The target is a DNA-binding transcriptional regulator of the FrmR family from Euzebya, or possibly one domain of it.

Target sequence: MNTDRIPTEARADAIKRLRRAAGQLQAVARVLEEGGGDCVAVLRQLAAGKAAAERAGLKLLSAGLVECLTEAREDDLSTEEFEKLFMTLA

Starting binder sequence: VIKEILEVYQRLKGLLEKKFEAEEKADKELLKEDDEDIKELIEIRKRRNKQILEDFDEYIEEVKSQ

In silico complex, binder last:
């Protein structure tokens, strides 16, 4: 299944959310590089970035599922494959 | 097609609820140590879990309104 199957608006929203999450992860990396940071504060920030990315991915999967059920194509993921991806990513 | 979408969303929501309930049971063992750092990390994950379930409720409502 190609990501072009996901509607343009949903893809744009996912890109924006993923870039925000990536910025959070880059901030964590900078703290570690600079040194002197609190380990638990780093882990909290890392966990927040991870959670944001996972939620964005689940929103994207939801949009793809709707599209596949609405306009099925031969190369689409099955409903079962979508469900496995949801449960794996969550 | 709308009925099929709702069936998949409702099944997924149920599976996620069971997964999150199992996580919360496991959390009880970690929380016995009364560690504030562990509590904060668990809270972040629980907040994500709540948001995911709220997102599914929104998906279901949007589909029903079509």
């Amino acid at each position: 299944m190609n990501t072009d199957r996901i509607p343009t608006e949903a893809r744009a929203d996912a890109i924006k959310r993923l870039r925000r999450a990536a910025g959070q992860l880059q901030a964590v990396a900078r703290v570690l590089e600079e040194g002197g940071g609190d380990c638990v504060a780093v882990l909290r920030q890392l966990a927040a970035g991870k959670a944001a990315a996972e939620r964005a991915g689940l929103k994207l999967l939801s949009a793809g599922l709707v599209e596949c059920l609405t306009e099925a194509r031969e190369d689409d993921l099955s409903t079962e494959e979508f469900e496995k991806l949801f449960m794996t990513l969550a | 097609v709308i009925k099929e979408i709702l069936e998949v969303y409702q099944r997924l929501k149920g599976l996620l609820e069971k997964k999150f309930e199992a996580e919360e049971k496991a959390d009880k063992e970690l929380l016995k140590e009364d560690d504030e750092d562990i509590k904060e990390l668990i809270e972040i994950r629980k907040r994500r879990n709540k948001q995911i379930l709220e997102d599914f409720d929104e998906y279901i409502e949007e589909v029903k309104s079509q």

The structures and the effects of each mutation described here were inferred from a computer model, and none was measured.

Trial 1 made L41F in the binder's second helix, and predicted affinity was essentially unchanged. The leucine had rested against the target's L43 and R44, and the larger phenylalanine also reached A47. Elsewhere, binder R48 gained a hydrogen bond to the backbone of target A90, while binder D55 lost its salt bridge to target K59. The ring apparently fitted without adding much, and the starting design remained the current lead.

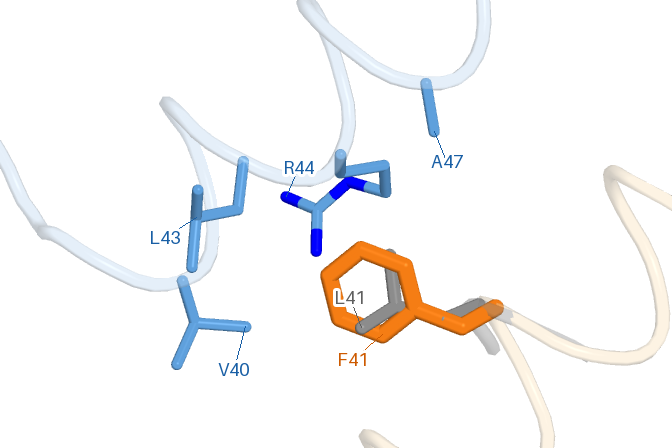
L41F beside target V40, L43, R44 and A47, with the old side chain in gray, the new one in orange and target residues in blue. Here and below, any dashes link polar atoms that lie close in one sampled model; some don't hold up in repeat predictions, and the text doesn't count them.

In trial 2, Y9F in the first helix was predicted to improve binding. The tyrosine had hydrogen-bonded to target S62 and lain against L65 and V66. Phenylalanine, which lacks only the hydroxyl, gave up that bond and packed against all of these residues. Binder E4 and V8 also came into contact with target L69. A hydroxyl is costly to strip of water, so this largely nonpolar patch may have suited a plain ring better. Y9F was carried forward.

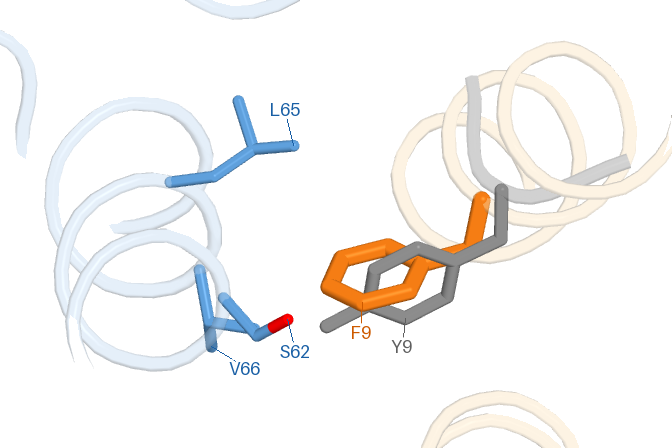
Y9F with target S62, L65 and V66.

Trial 3, L15F, underperformed the current lead in silico. Both side chains touched target M87, so the ring found no new partner. Binder L16 and K19 lost their packing against M87, and binder Y59 lost target V66, although K19 and Y59 formed new hydrogen bonds to the target's backbone. The bulkier residue may have disturbed its neighbors' fit, and leucine was retained.

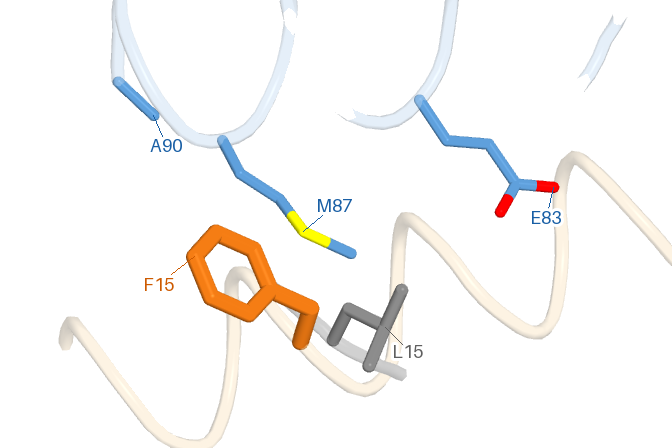
L15F near target E83, M87 and A90.

With L12I+Y59W in trial 4, predicted affinity increased. Isoleucine kept the leucine's contacts with target E83 and F86. At binder position 59, tyrosine had touched target S62 and V66, whereas tryptophan lay across L58, K59 and S62. Binder K19 also gained hydrogen bonds to the backbone of target M87 and A90. The broad indole ring plausibly covered the leucine and the nonpolar stem of the lysine well, but neither mutation was tested alone. Both entered the current lead.

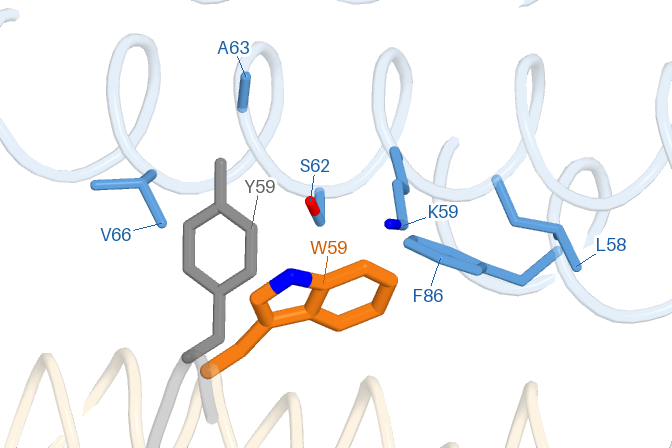
Y59W among target L58, K59, S62, A63, V66 and F86.

R11M, in trial 5, was disfavored by the calculation. The binder's arginine had formed a salt bridge with target E83. Methionine still touched the glutamate but could not pair with its charge, and binder L16 lost contact with target A90. The carboxylate probably needed a polar partner, and R11 stayed.

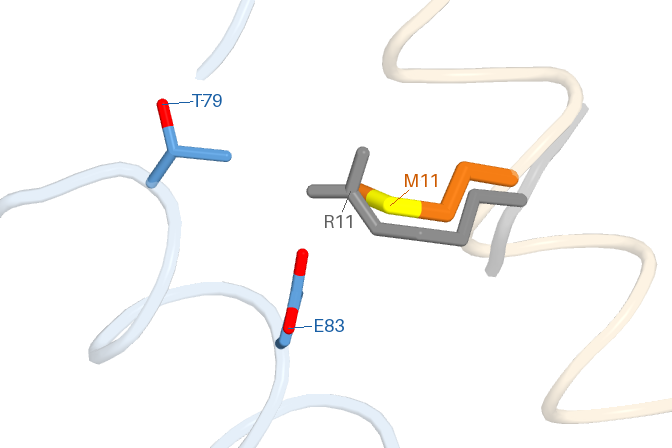
R11M next to target T79 and E83.

Trial 6 combined V8Y+F9R+I12W and was expected to reduce affinity sharply. Tyrosine kept the valine's contacts with target L65, L69 and T79 and added a hydrogen bond to T79. Tryptophan extended beyond the isoleucine's partners to target L65 and F82, and hydrogen-bonded to E83. Arginine bonded to target S62 but abandoned the phenylalanine's packing against L65 and V66. Placing a charge at this nonpolar patch may have been costly, as may crowding it with large rings. The causes could not be separated, and the set was discarded despite its new contacts.

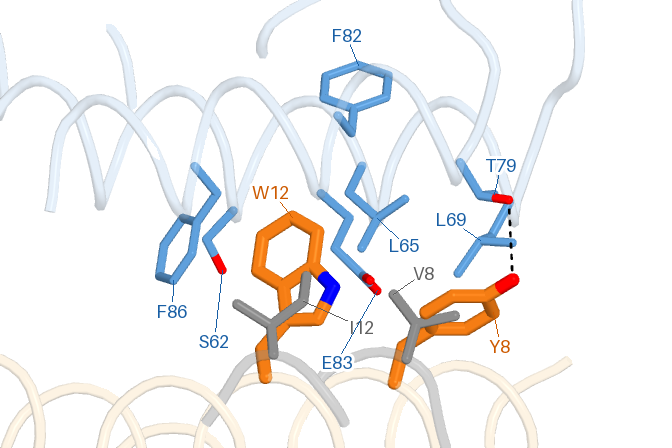
I12W and V8Y with target S62, L65, L69, T79, F82, E83 and F86.

Trial 7 introduced L16V, which outperformed the current lead in silico. Leucine had touched target M87 and A90, while the shorter valine touched only A90. Around it, however, binder F20 reached target A90, binder W59 reached target F86, and binder R48 hydrogen-bonded to the backbone of target L89. Trimming the side chain may have let the target's C-terminal end settle more closely against both binder helices. The valine was kept.

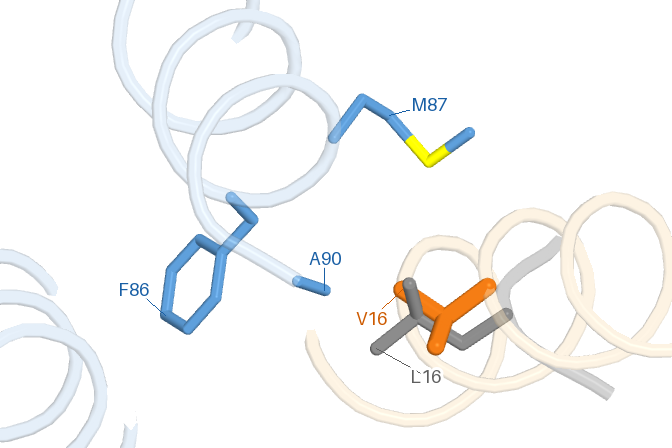
L16V near target F86, M87 and A90.

Predicted affinity decreased steeply in trial 8, with R11F+F20W+L41F. Phenylalanine at position 11 replaced the salt bridge to target E83 with simple packing. Tryptophan only grazed target A90, against which F20 had rested, and F41 extended the leucine's contact with target L43 to R44 and A47. Binder W59 also lost target F86. Since L41F had been neutral in an earlier background and R11M unfavorable, the missing salt bridge was a likely contributor, though F20W may have shared the blame. None of these mutations was kept.

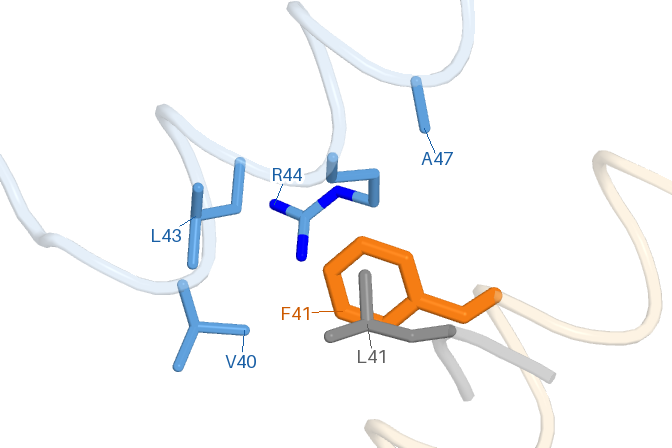
L41F with target V40, L43, R44 and A47.

In trial 9, the calculation favored E40S+I44S+Q51L, all in the second helix. Binder position 40 exchanged a salt bridge with target R44 for a hydrogen bond. At binder position 44, isoleucine had packed against that same arginine, and serine scarcely reached it. Leucine at position 51 lost the glutamine's hydrogen bond to target R55 but still lay against it. Leucine favors helices and can cover an arginine's nonpolar stem, which may have helped, but the contacts did not readily explain the gain and no mutation was isolated. All three joined the current lead.

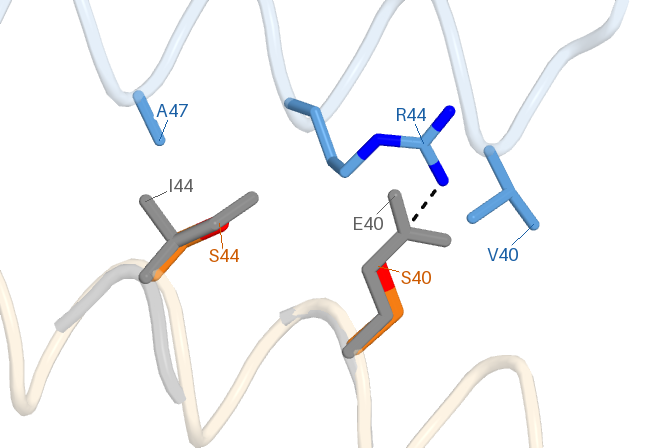
E40S and I44S with target V40, R44 and A47.

Trial 10, E17R, left predicted affinity about where it was. Neither side chain made a lasting contact with the target, which probably explained why reversing the charge mattered so little. Binder R48 lost its hydrogen bond to the backbone of target A90 at no evident cost. The mutation was not adopted.

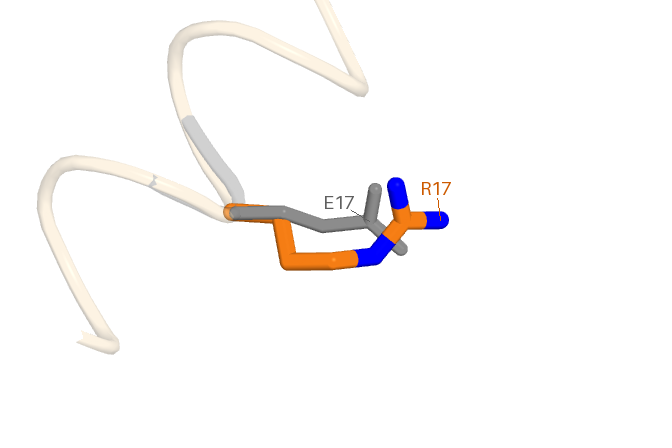
E17R, with no target residue close enough to be drawn.

The calculation was similarly indifferent to V8T+K18A+S44M in trial 11. Threonine, shaped like valine but more polar, held on to target L65 and L69 and lost T79. Binder position 18 stayed clear of the target. Methionine packed against target R44 and A48, where serine had made hardly any contact, and binder R48 again lost its bond to target A90. Small gains and losses may have cancelled, and the current lead stood.

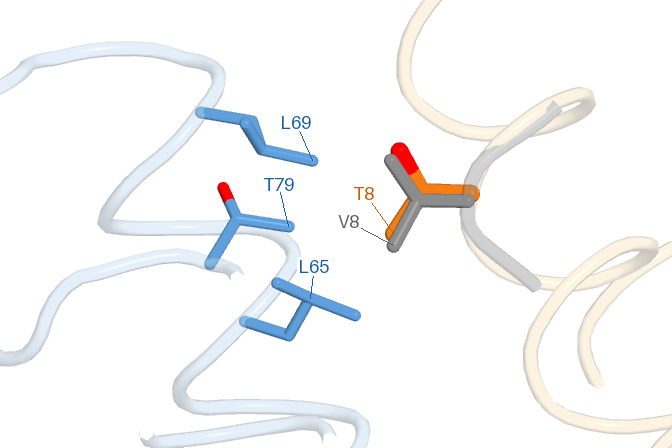
V8T beside target L65, L69 and T79.

Trial 12 tested V8T+K28L+S44M, which was expected neither to enhance nor to reduce affinity appreciably. T8 and M44 made the same contacts as in the previous trial, and binder position 28 did not engage the target as either lysine or leucine. Changing a different residue outside the interface thus gave the same result, and the set was dropped.

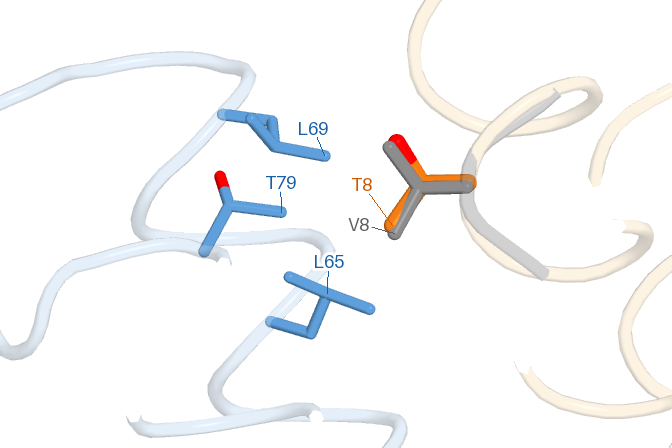
V8T with target L65, L69 and T79.

R11H, in trial 13, performed on a par with the current lead in silico. Histidine replaced the salt bridge to target E83 with a hydrogen bond, while binder R48 lost its bond to the backbone of target A90. Set beside the methionine and phenylalanine variants, this suggested that a polar interaction with E83 mattered more than a full positive charge. The arginine remained.

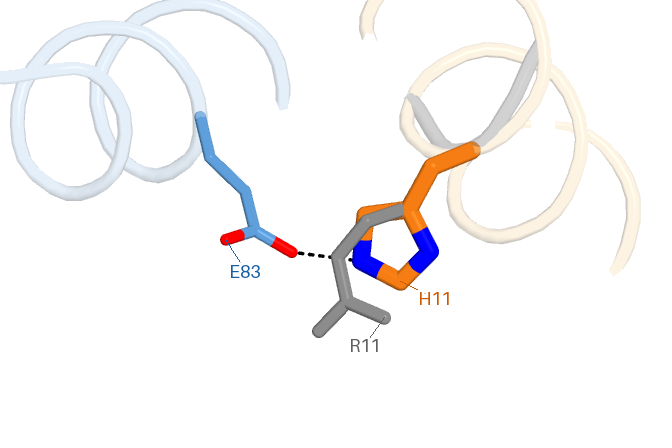
R11H facing target E83.

Trial 14 isolated S44M, and predicted affinity held steady. Methionine again reached past the serine to lie against target R44 and A48. The contact may have been too exposed to repay the cost of immobilizing a flexible side chain. The result also suggested that V8T had been roughly neutral in the earlier combinations. Serine was retained.

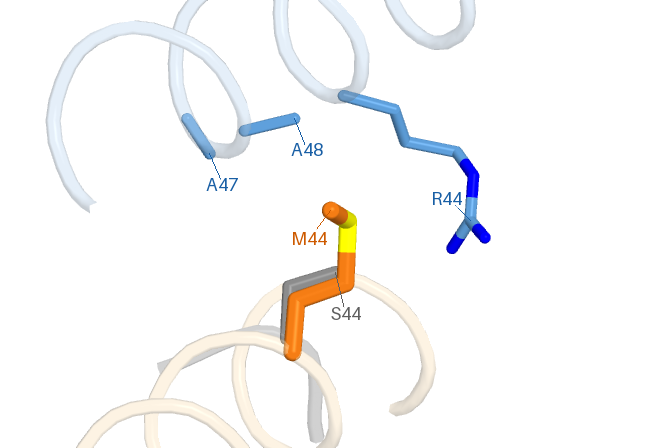
S44M near target R44, A47 and A48.

S44M+Q66S, in trial 15, was neither favored nor disfavored by the calculation. Methionine repeated its contacts with target R44 and A48, and position 66, the binder's C-terminal residue, had no stable contact with the target before or after. Neither mutation was carried forward.

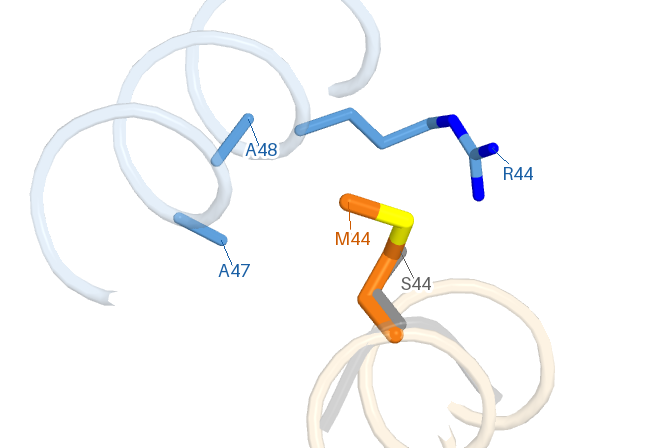
S44M with target R44, A47 and A48.

In trial 16, E24D made no real difference to predicted binding. It shortened an acidic binder side chain that had no regular partner on the target, and the aspartate found none either. The current lead was unchanged.

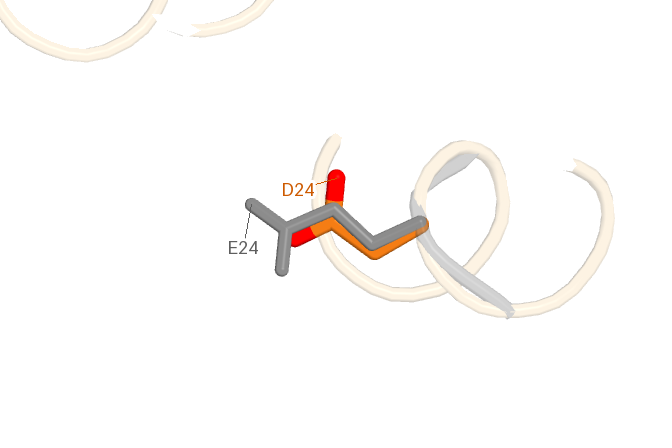
E24D, with no target residue near enough to be shown.

The best design overall was the one from trial 9, carrying Y9F+L12I+L16V+E40S+I44S+Q51L+Y59W. It far outperformed the starting design in silico, and its interface was predicted with confidence.

Final binder sequence: VIKEILEVFQRIKGLVEKKFEAEEKADKELLKEDDEDIKSLIESRKRRNKLILEDFDEWIEEVKSQ

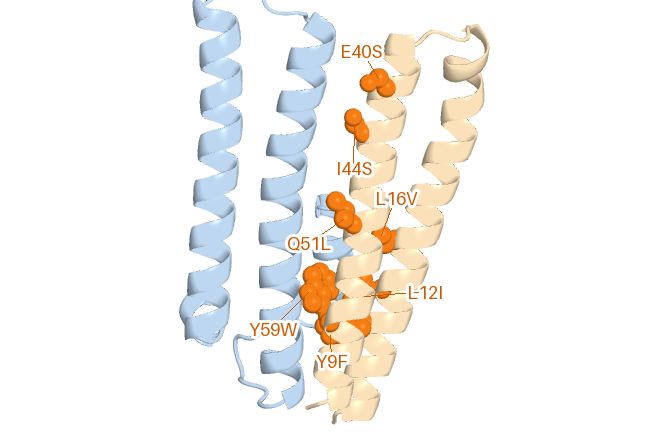
The final complex, with the target in pale blue, the binder in pale orange and the side chains that differ from the start as orange spheres.

Taken together, the predictions favored a well-fitted nonpolar core. Binder I5, V8 and F9 covered the target patch around L65, V66 and L69, with phenylalanine preferred to tyrosine at position 9. Binder I12, F56 and W59 gathered around target F86, and W59 joined I52 against target L58. Near target M87 and A90, the calculation preferred modest aliphatic side chains, leucine over phenylalanine at binder position 15 and valine over leucine at 16.

Around that core, the predictions favored a polar partner for target E83, either arginine or histidine at binder position 11. The best design also paired binder R48 with target E54 and binder D55 with target R55, and used K19 and R48 to bond to the target's C-terminal backbone, although these positions were never varied. Near target R44 and R55 it carried serines at binder positions 40 and 44 and leucine at 51, favored only as a group. Extra bulk at 41 or 44 brought no predicted benefit, nor did changes away from the interface. The calculation argued against a nonpolar residue at 11, a ring at 15, and arginine at 9 combined with large aromatics at 8 and 12.